# Designing an antibody Fv against a Micrococcaceae thioredoxin

The target is a thiol-disulfide isomerase/thioredoxin from Micrococcaceae, possibly a single domain of it.

Target sequence: MTELSPVPAGHGDPLRAAAVVLVTSRECSACRAAKPLVADVAAEFGVEAREARIEDHPELGPRMGAEIPVLVIDGVPRDFWVIDPARFRRLMAERAA

Starting Fv, with heavy chain (HC) and light chain (LC) each numbered sequentially: VH: QVQLQESGPGLVKPSETLSLTCTVSGFSDSRLYVHWVRQAPGKGLEWLGVIEIFGNTKYNTPFTSRLTISVDTSKNQFSLKLSSVTAADTAVYYCARTDSDGDTHWGQGTLVTVSS VL: EIVLTQSPDFQSVTPKEKVTITCRASQSVDTNLHWYQQKPDQSPKLLIKHASTLQSGIPSRFSGSGSGTDFTLTINSLEAEDAATYYCQQDLLGDVTFGQGTKLEIK

Here is the predicted structure of the unmutated complex.
């Protein structure tokens, strides 16, 4: 099973640490399903995907904590709560063109 | 084809709870986010909140103390309850859904009048 | 909270003229900005999604542009049926706000 490498604590721009970043928290039950989904789709497109935990990046908590998990592509939030794999693939295809 | 239909009483007394339902049908994707939006007569659009099928919600800040949005998945029904209403809550209430392609589908709206 | 400010609030326009409506966001919404048309006693109708993508069934005289904080809706040759109120709307991270609206009337 592909896992997401974490963005290290203290990273100054966690949302741009990789082409794809999934913002998560330890208390997020929906994140369990989202992590392998994001890893698999990112691998289909040959891009790095990383996990940014709000526990390691507390500035993200006030900004997007209520929407976790948040899918970020090229620093821009694109999806939240239930990550739609069909939509994610479409966004990645548009990015590659 | 996606269809949304609002229903509920058209007249509510001050201080009581406004209660509406939205029935959603005709959708084929698994992502179902339903928004509630209202519009007072002659005024602009005001977002109230959003809910998804598993019950996650987000409310517009002024409404967090009075608003409850819920879902009954067995009926594909989304409910809005707004407590302690006043004349300022008189509006047309809409439910709306944005699909995975970003296309938005709106109900026809239902007028709720708050009057004694 | 992200505030959307539209300009103008009201415009009276001669048919066949070009109309430009602007929307300015108080902070960047990237391309998560959408345009709606609403006629009296009707539900809002989506015209432009994601700043510039024209909805299916919307006449090609409508176009949208912009990203970040500054956005424009253009009606290239106004028709009488375009008399309506137009709203911009942002939905970055699930928080939704609407602009205050721009009312277009036909001279």
């Amino acid at each position: 099973m592909t896992e997401l490498s974490p963005v290290p604590a203290g990273h100054g721009d966690p949302l741009r640490a990789a082409a794809v970043v999934l913002v998560t928290s330890r208390e997020c039950s929906a994140c369990r399903a989202a992590k392998p989904l994001v890893a698999d789709v990112a691998a289909e497109f040959g891009v790095e995907a990383r996990e940014a935990r709000i526990e390691d990046h507390p500035e993200l908590g006030p900004r997007m904590g209520a929407e976790i998990p948040v899918l970020v592509i090229d620093g821009v939030p694109r999806d939240f709560w239930v990550i739609d794999p069909a939509r994610f693939r479409r966004l990645m295809a548009e990015r590659a063109a | 084809q996606v269809q949304l239909q609002e229903s509920g009483p058209g007249l509510v007394k001050p201080s009581e709870t406004l209660s509406l339902t939205c029935t959603v049908s005709g959708f084929s994707d698994s992502r179902l986010y339903v928004h509630w939006v209202r519009q007072a007569p002659g005024k602009g659009l005001e977002w109230l909140g959003v809910i998804e099928i598993f019950g996650n919600t987000k409310y517009n800040t002024p409404f967090t103390s009075r608003l409850t949005i819920s879902v009954d998945t067995s009926k594909n029904q989304f409910s809005l309850k707004l407590s302690s209403v006043t004349a300022a809550d008189t509006a047309v209430y809409y439910c709306a859904r944005t699909d995975s392609d970003g296309d938005t589908h709106w109900g026809q709206g239902t007028l709720v009048t708050v009057s004694s | 909270e992200i505030v959307l400010t539209q300009s103008p609030d009201f415009q009276s326009v001669t048919p066949k003229e070009k109309v430009t409506i602007t929307c300015r966001a108080s902070q960047s919404v990237d391309t998560n900005l959408h345009w709606y048309q609403q006629k009296p006693d009707q539900s809002p109708k989506l015209l432009i999604k994601h700043a510039s993508t024209l909805q299916s069934g919307i006449p090609s005289r409508f176009s949208g542009s912009g990203s970040g904080t500054d956005f424009t809706l253009t009606i290239n040759s106004l028709e009488a049926e375009d008399a309506a109120t137009y709203y911009c709307q942002q939905d970055l991270l699930g928080d939704v706000t609407f602009g205050q609206g721009t009312k277009l009337e036909i001279k």

Every structure and binding effect described here is predicted by computation, not measured.

## Step 1

Swapping HC Tyr33 to Trp, HC Asn56 to Gly and LC Asp30 to Leu is predicted to weaken binding. In the starting design, HC Tyr33 hydrogen-bonds to the target backbone at Phe80 and Val82 and rests against target Phe80 and Trp81. HC Asn56 also meets that tryptophan, while LC Asp30 lies on target Val76. The variant cannot be placed reliably, so the starting design remains the running best with no single swap to blame.

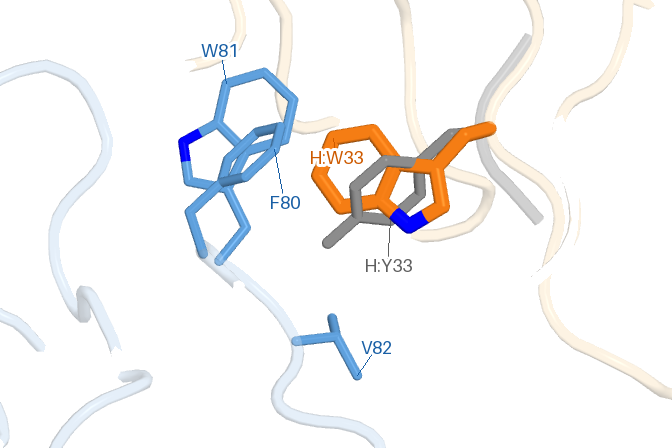
HC Tyr33 to Trp, overlaid on the earlier pose, with the old side chain gray, the new one orange and target Phe80, Trp81 and Val82 blue. Only one of the repeated predictions is pictured each time, with dashes for its possible hydrogen bonds; some don't hold up in repeat predictions, and the text doesn't count them.

## Step 2

With HC Lys58 to Arg, LC Leu92 to Asn and LC Gly94 to Ile, predicted affinity falls. HC Lys58 ordinarily lies along target Trp81 and forms a salt bridge with target Glu67, LC Leu92 covers target Pro77, and LC Gly94 grazes target Phe80. Arginine preserves the charge, but without a trustworthy pose we cannot tell whether the bridge survives.

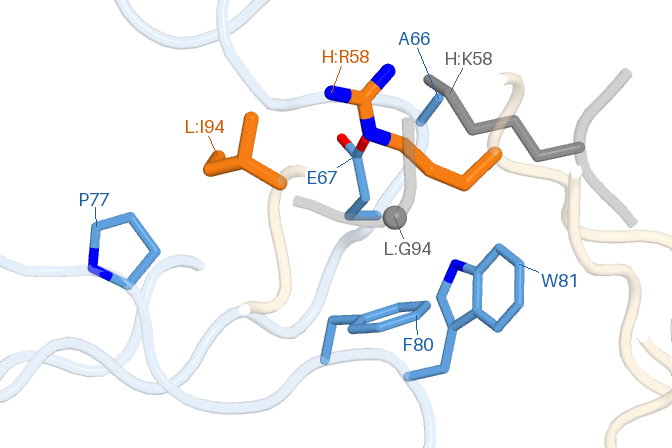
HC Lys58 to Arg and LC Gly94 to Ile, with target Glu67, Pro77, Phe80 and Trp81.

## Step 3

HC Tyr33 to Arg, HC Phe54 to Ser and LC Asp30 to Met together outperform the starting design in silico, giving a new running best. The arginine, in CDR-H1, keeps tyrosine's backbone hydrogen bonds and its contact with target Phe80, and adds a salt bridge to target Asp79. That charge pairing plausibly drives the gain, although this step does not isolate it.

HC Ser54 lets go of target Val82, which HC Arg31 and HC Glu52 now contact. LC Met30 stays on target Val76, and LC Leu93 loses touch with target Met64.

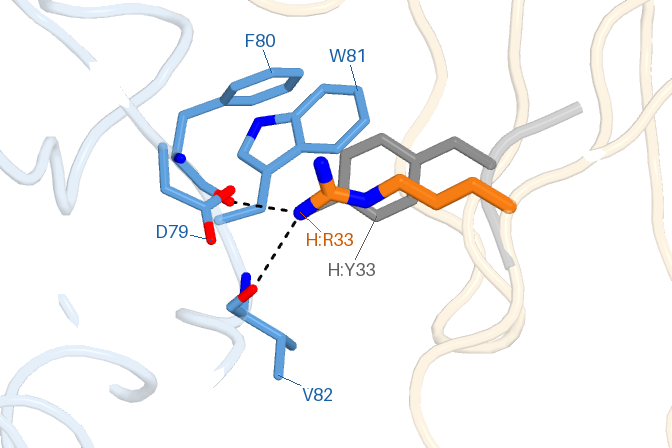
HC Tyr33 to Arg beside target Asp79, Phe80, Trp81 and Val82.

## Step 4

After HC Ser100 to Phe, LC Leu92 to Tyr and LC Gly94 to Asn, predicted binding is weaker. In the running best, HC Ser100 of CDR-H3 hydrogen-bonds to target Asp84, while both LC positions only skim the surface. A phenylalanine side chain cannot make that bond, which may contribute, but the variant's placement is uncertain.

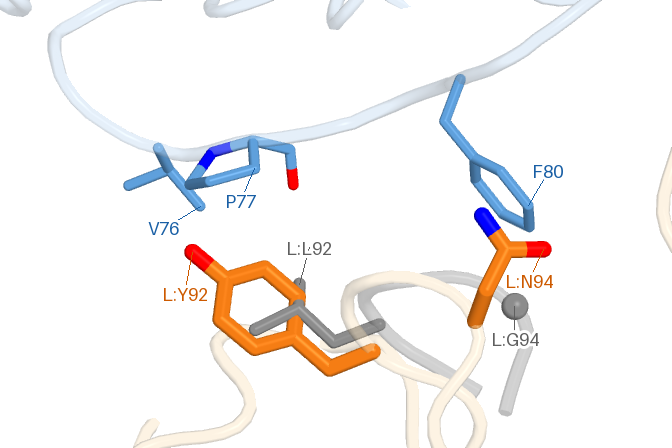
LC Leu92 to Tyr and LC Gly94 to Asn, overlaid on the earlier pose near target Val76, Pro77 and Phe80.

## Step 5

The combination of LC Met30 to Glu, LC Asn32 to Gly and LC Leu92 to Pro underperforms in silico. Beforehand, LC Met30 sits on target Val76, LC Asn32 brushes target Arg78 and Arg87, and LC Leu92 is marginal. No dependable pose emerges. Glycine loosens a backbone and proline constrains it, so altered loop shapes are one possible cause.

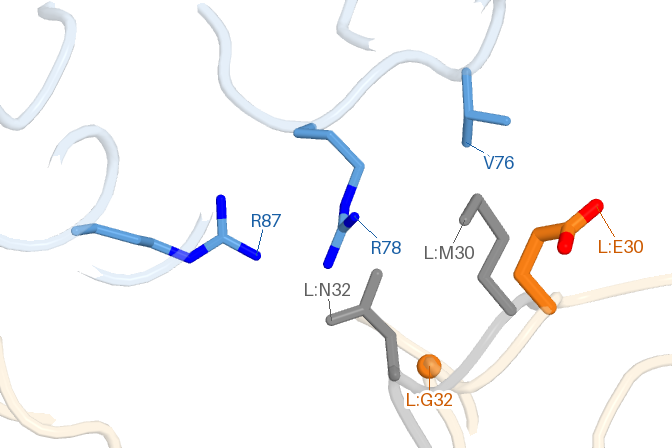
LC Met30 to Glu and LC Asn32 to Gly, overlaid on the earlier pose near target Val76, Arg78 and Arg87.

## Step 6

On swapping HC Ser100 to Lys, LC Met30 to Asp and LC Leu92 to Phe, predicted affinity falls sharply. The small serine that bonds to target Asp84 gives way to a long cation, in a region that also holds target Arg87 and Arg90. Crowding or repulsion is conceivable, but the model is too uncertain to show new contacts for any of the swaps.

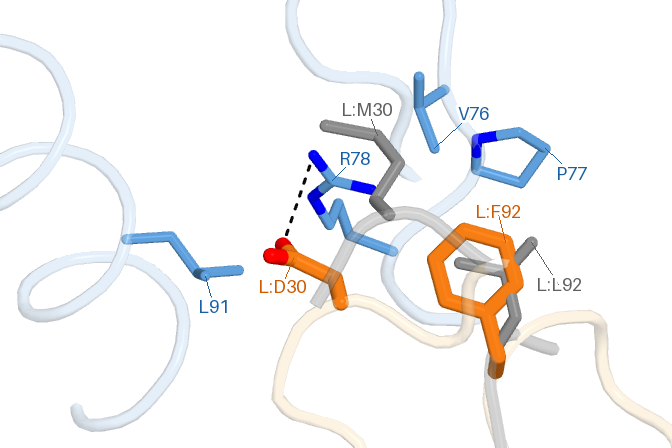
LC Leu92 to Phe and LC Met30 to Asp, with target Val76, Pro77, Arg78 and Leu91.

## Step 7

LC Leu92 to Tyr, taken alone, is predicted to weaken binding. The ring settles against target Val76 and Pro77, which leucine hardly reaches, while HC Arg31 loses its contact with target Val82. Extra bulk in CDR-L3 may disturb the fit elsewhere, so added local contact need not help the whole interface.

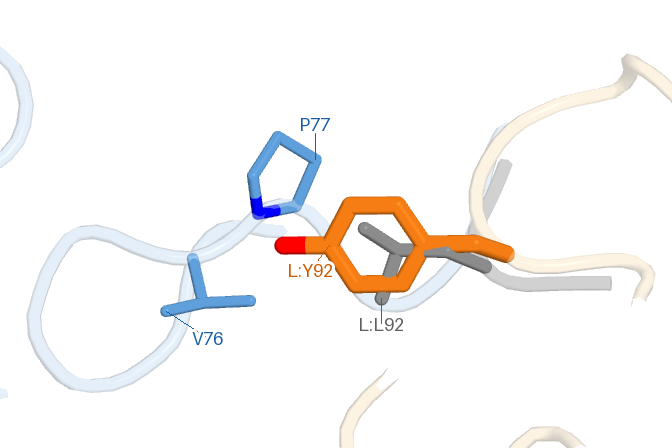
LC Leu92 to Tyr beside target Val76 and Pro77.

## Step 8

With LC Met30 to Asp on its own, predicted affinity rises markedly, and this design becomes the running best. The restored aspartate in CDR-L1 contacts target Val76, as methionine does, and also forms a salt bridge with target Arg78. Elsewhere, the backbone of LC Gly94 gains a hydrogen bond to target Glu67.

HC Arg31 leaves target Val82 here too, so that loss alone is a poor explanation for step 7. The result also suggests that the trouble in step 6 comes from one or both of the swaps accompanying the aspartate.

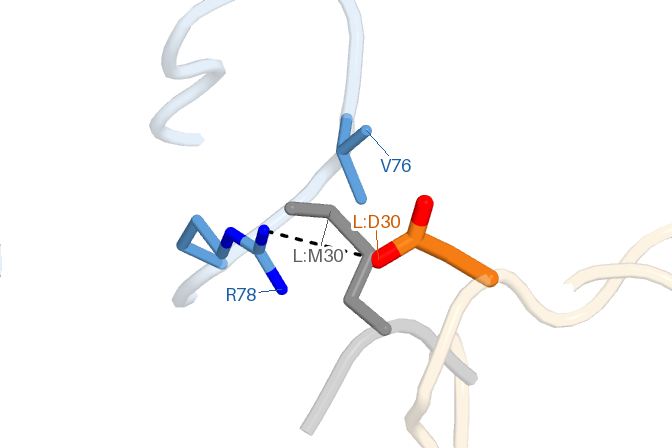
LC Met30 to Asp beside target Val76 and Arg78.

## Step 9

Swapping LC Leu93 to Ile makes predicted binding much weaker. In the running best, this CDR-L3 leucine nestles against target Met64, Glu67 and Pro77. Isoleucine keeps the latter pair but trades the methionine for target Val70 and Phe80. Since the side chains are isomers, the patch appears to care about shape, and branching next to the backbone may fit it poorly.

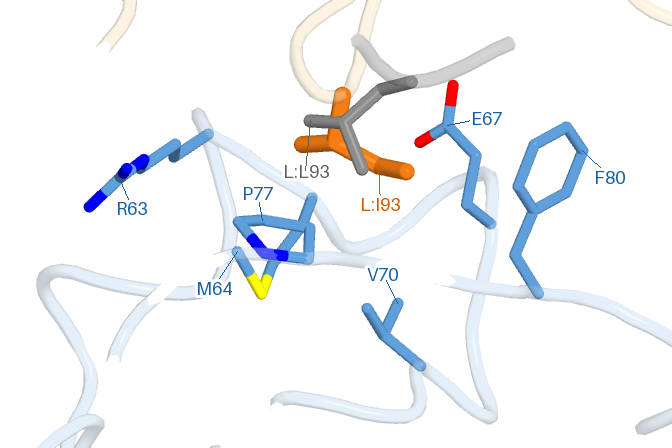
LC Leu93 to Ile among target Met64, Glu67, Val70, Pro77 and Phe80.

## Step 10

A variant carrying HC Arg33 to Phe, HC Asn56 to Thr and LC Leu93 to Ile underperforms badly in silico. It has no reliable pose, but phenylalanine cannot reproduce arginine's salt bridge to target Asp79, and threonine changes the shape offered to target Trp81. The isoleucine is already costly alone, so the HC swaps' share is unknown.

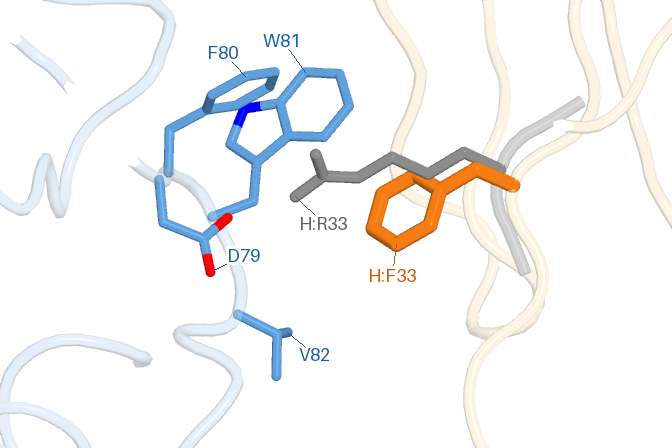
HC Arg33 to Phe, overlaid on the earlier pose near target Asp79, Phe80, Trp81 and Val82.

## Step 11

With HC Ser100 to His, the modelled interface deteriorates. Histidine still hydrogen-bonds to target Asp84 and now leans on it as well, while the backbone hydrogen bond moves from target Arg87 to target Arg90. These contacts do not readily explain the decline.

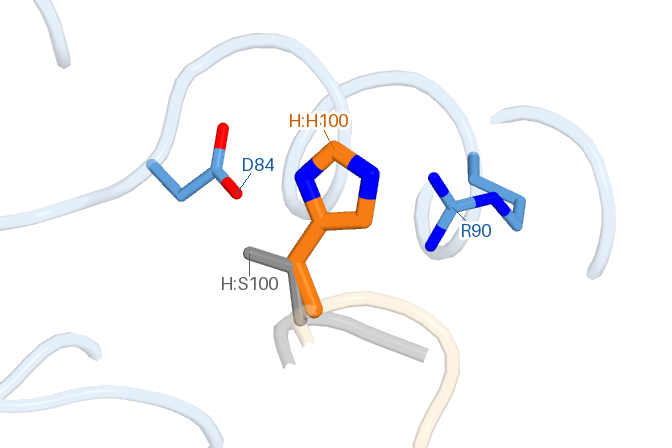
HC Ser100 to His beside target Asp84 and Arg90.

## Step 12

HC Arg33 to Trp, HC Asn56 to Met and HC Lys58 to Val are together predicted to weaken binding greatly. The swaps remove cations that pair with target Asp79 and Glu67, and remodel the CDR-H2 surface around target Trp81. Lost charge pairing is a reasonable suspect, though the complex is too poorly defined to confirm it.

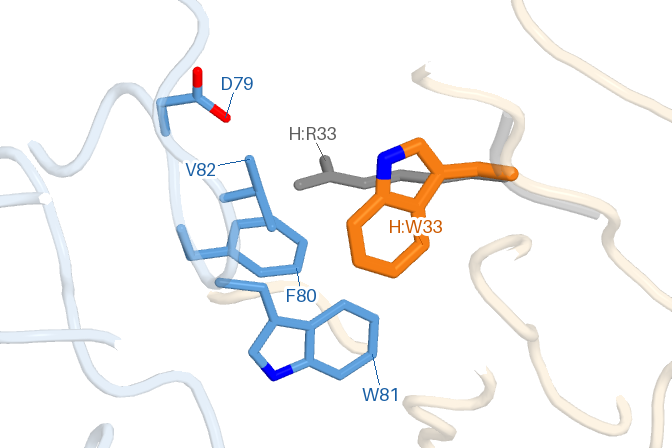
HC Arg33 to Trp, overlaid on the earlier pose near target Asp79, Phe80, Trp81 and Val82.

## Step 13

After LC Asp30 to Phe, LC Leu92 to Trp and LC Gly94 to Tyr, the modelled interface deteriorates severely. Each ring finds a partner: LC Phe30 on target Val76, LC Trp92 on target Arg78, and LC Tyr94 on target Glu67, Pro77 and Phe80. LC Asp95 even escapes the like charge of target Glu67.

However, the salt bridge to target Arg78 and the backbone hydrogen bond to target Glu67 disappear, and HC Glu52 leaves target Val82. Aromatic bulk seems a poor substitute for those polar links.

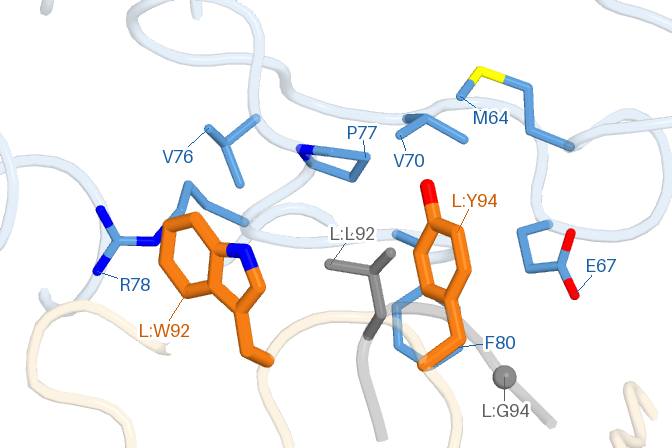
LC Gly94 to Tyr and LC Leu92 to Trp, with target Glu67, Pro77, Arg78, Phe80 and their neighbours.

## Step 14

Swapping HC Glu52 to Leu leaves predicted affinity about the same, and the running best keeps glutamate. That CDR-H2 residue lies against target Trp81 and Val82, whereas leucine meets target Phe80 and Trp81. The charge may be dispensable, but the Fv also adopts a different pose, so this is more than a local exchange.

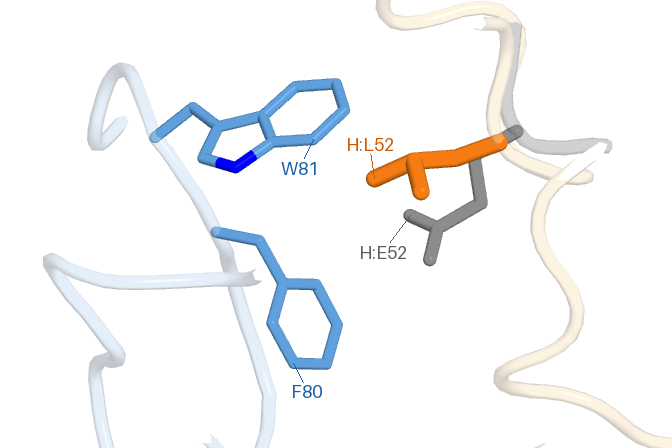
HC Glu52 to Leu near target Phe80 and Trp81, with the old binder overlaid on the new pose.

## Step 15

With the single swap of HC Arg33 to Gln, predicted affinity falls steeply. Glutamine only brushes target Phe80 and Trp81, making neither the salt bridge to target Asp79 nor the hydrogen bond to the backbone of target Phe80. Polarity alone is apparently insufficient, and this is the cleanest evidence that arginine's reach and charge matter.

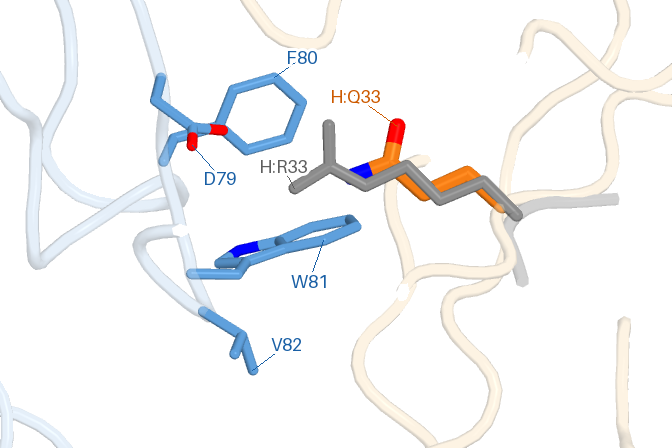
HC Arg33 to Gln beside target Asp79, Phe80, Trp81 and Val82.

## Step 16

Combining HC Ser54 to Pro, HC Asn56 to Gly and HC Asp101 to Lys gives far weaker predicted binding. Proline gains contact with target Val82, but glycine nearly abandons target Trp81, and lysine puts a like charge where aspartate forms a salt bridge with target Arg90. The charge reversal is a likely contributor, though its effect cannot be separated from the others.

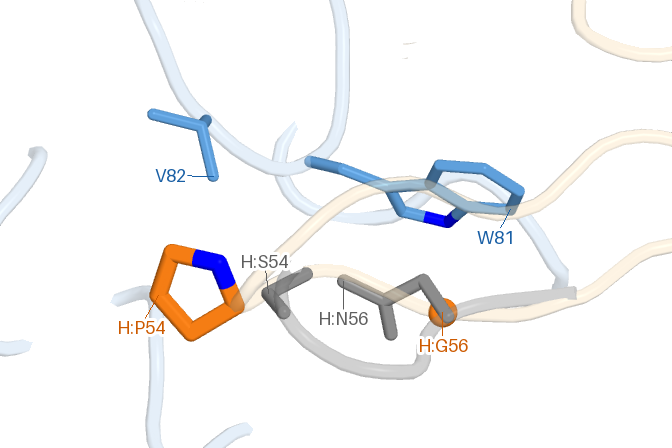
HC Ser54 to Pro and HC Asn56 to Gly beside target Trp81 and Val82.

## The final design and what this target wants

The overall best is the design from step 8, which has a confidently modelled interface and much stronger predicted binding than the start. Because LC Asp30 is restored, its only net swaps are HC Tyr33 to Arg and HC Phe54 to Ser.

Final sequence: VH: QVQLQESGPGLVKPSETLSLTCTVSGFSDSRLRVHWVRQAPGKGLEWLGVIEISGNTKYNTPFTSRLTISVDTSKNQFSLKLSSVTAADTAVYYCARTDSDGDTHWGQGTLVTVSS VL: EIVLTQSPDFQSVTPKEKVTITCRASQSVDTNLHWYQQKPDQSPKLLIKHASTLQSGIPSRFSGSGSGTDFTLTINSLEAEDAATYYCQQDLLGDVTFGQGTKLEIK

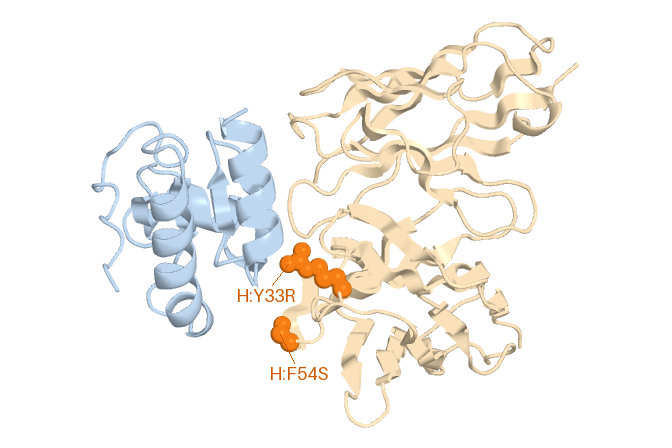
The final complex, with the target pale blue, the binder pale orange and side chains that differ from the start as orange spheres.

The predictions favor matched charges around the target stretch from Val76 to Val82. HC Arg33 is central, reaching both the target backbone and target Asp79, which HC Arg31 also engages. LC Asp30, opposite target Arg78, is likewise supported by a single swap. HC Lys58 and HC Asp101 pair with target Glu67 and Arg90 respectively, though they are varied only in combination.

Between the charges, the models prefer a close fit: leucine at LC 93 against target Met64 and Pro77, a small serine at HC 100 for target Asp84, and HC Val50, Glu52, Asn56 and Lys58 around target Trp81, with leucine tolerated at HC 52. Glycine at LC 94 supplies a backbone hydrogen bond to target Glu67. The predictions argue against removing or reversing the paired charges, putting isoleucine at LC 93, enlarging HC 100, or loading the LC loops with aromatic rings.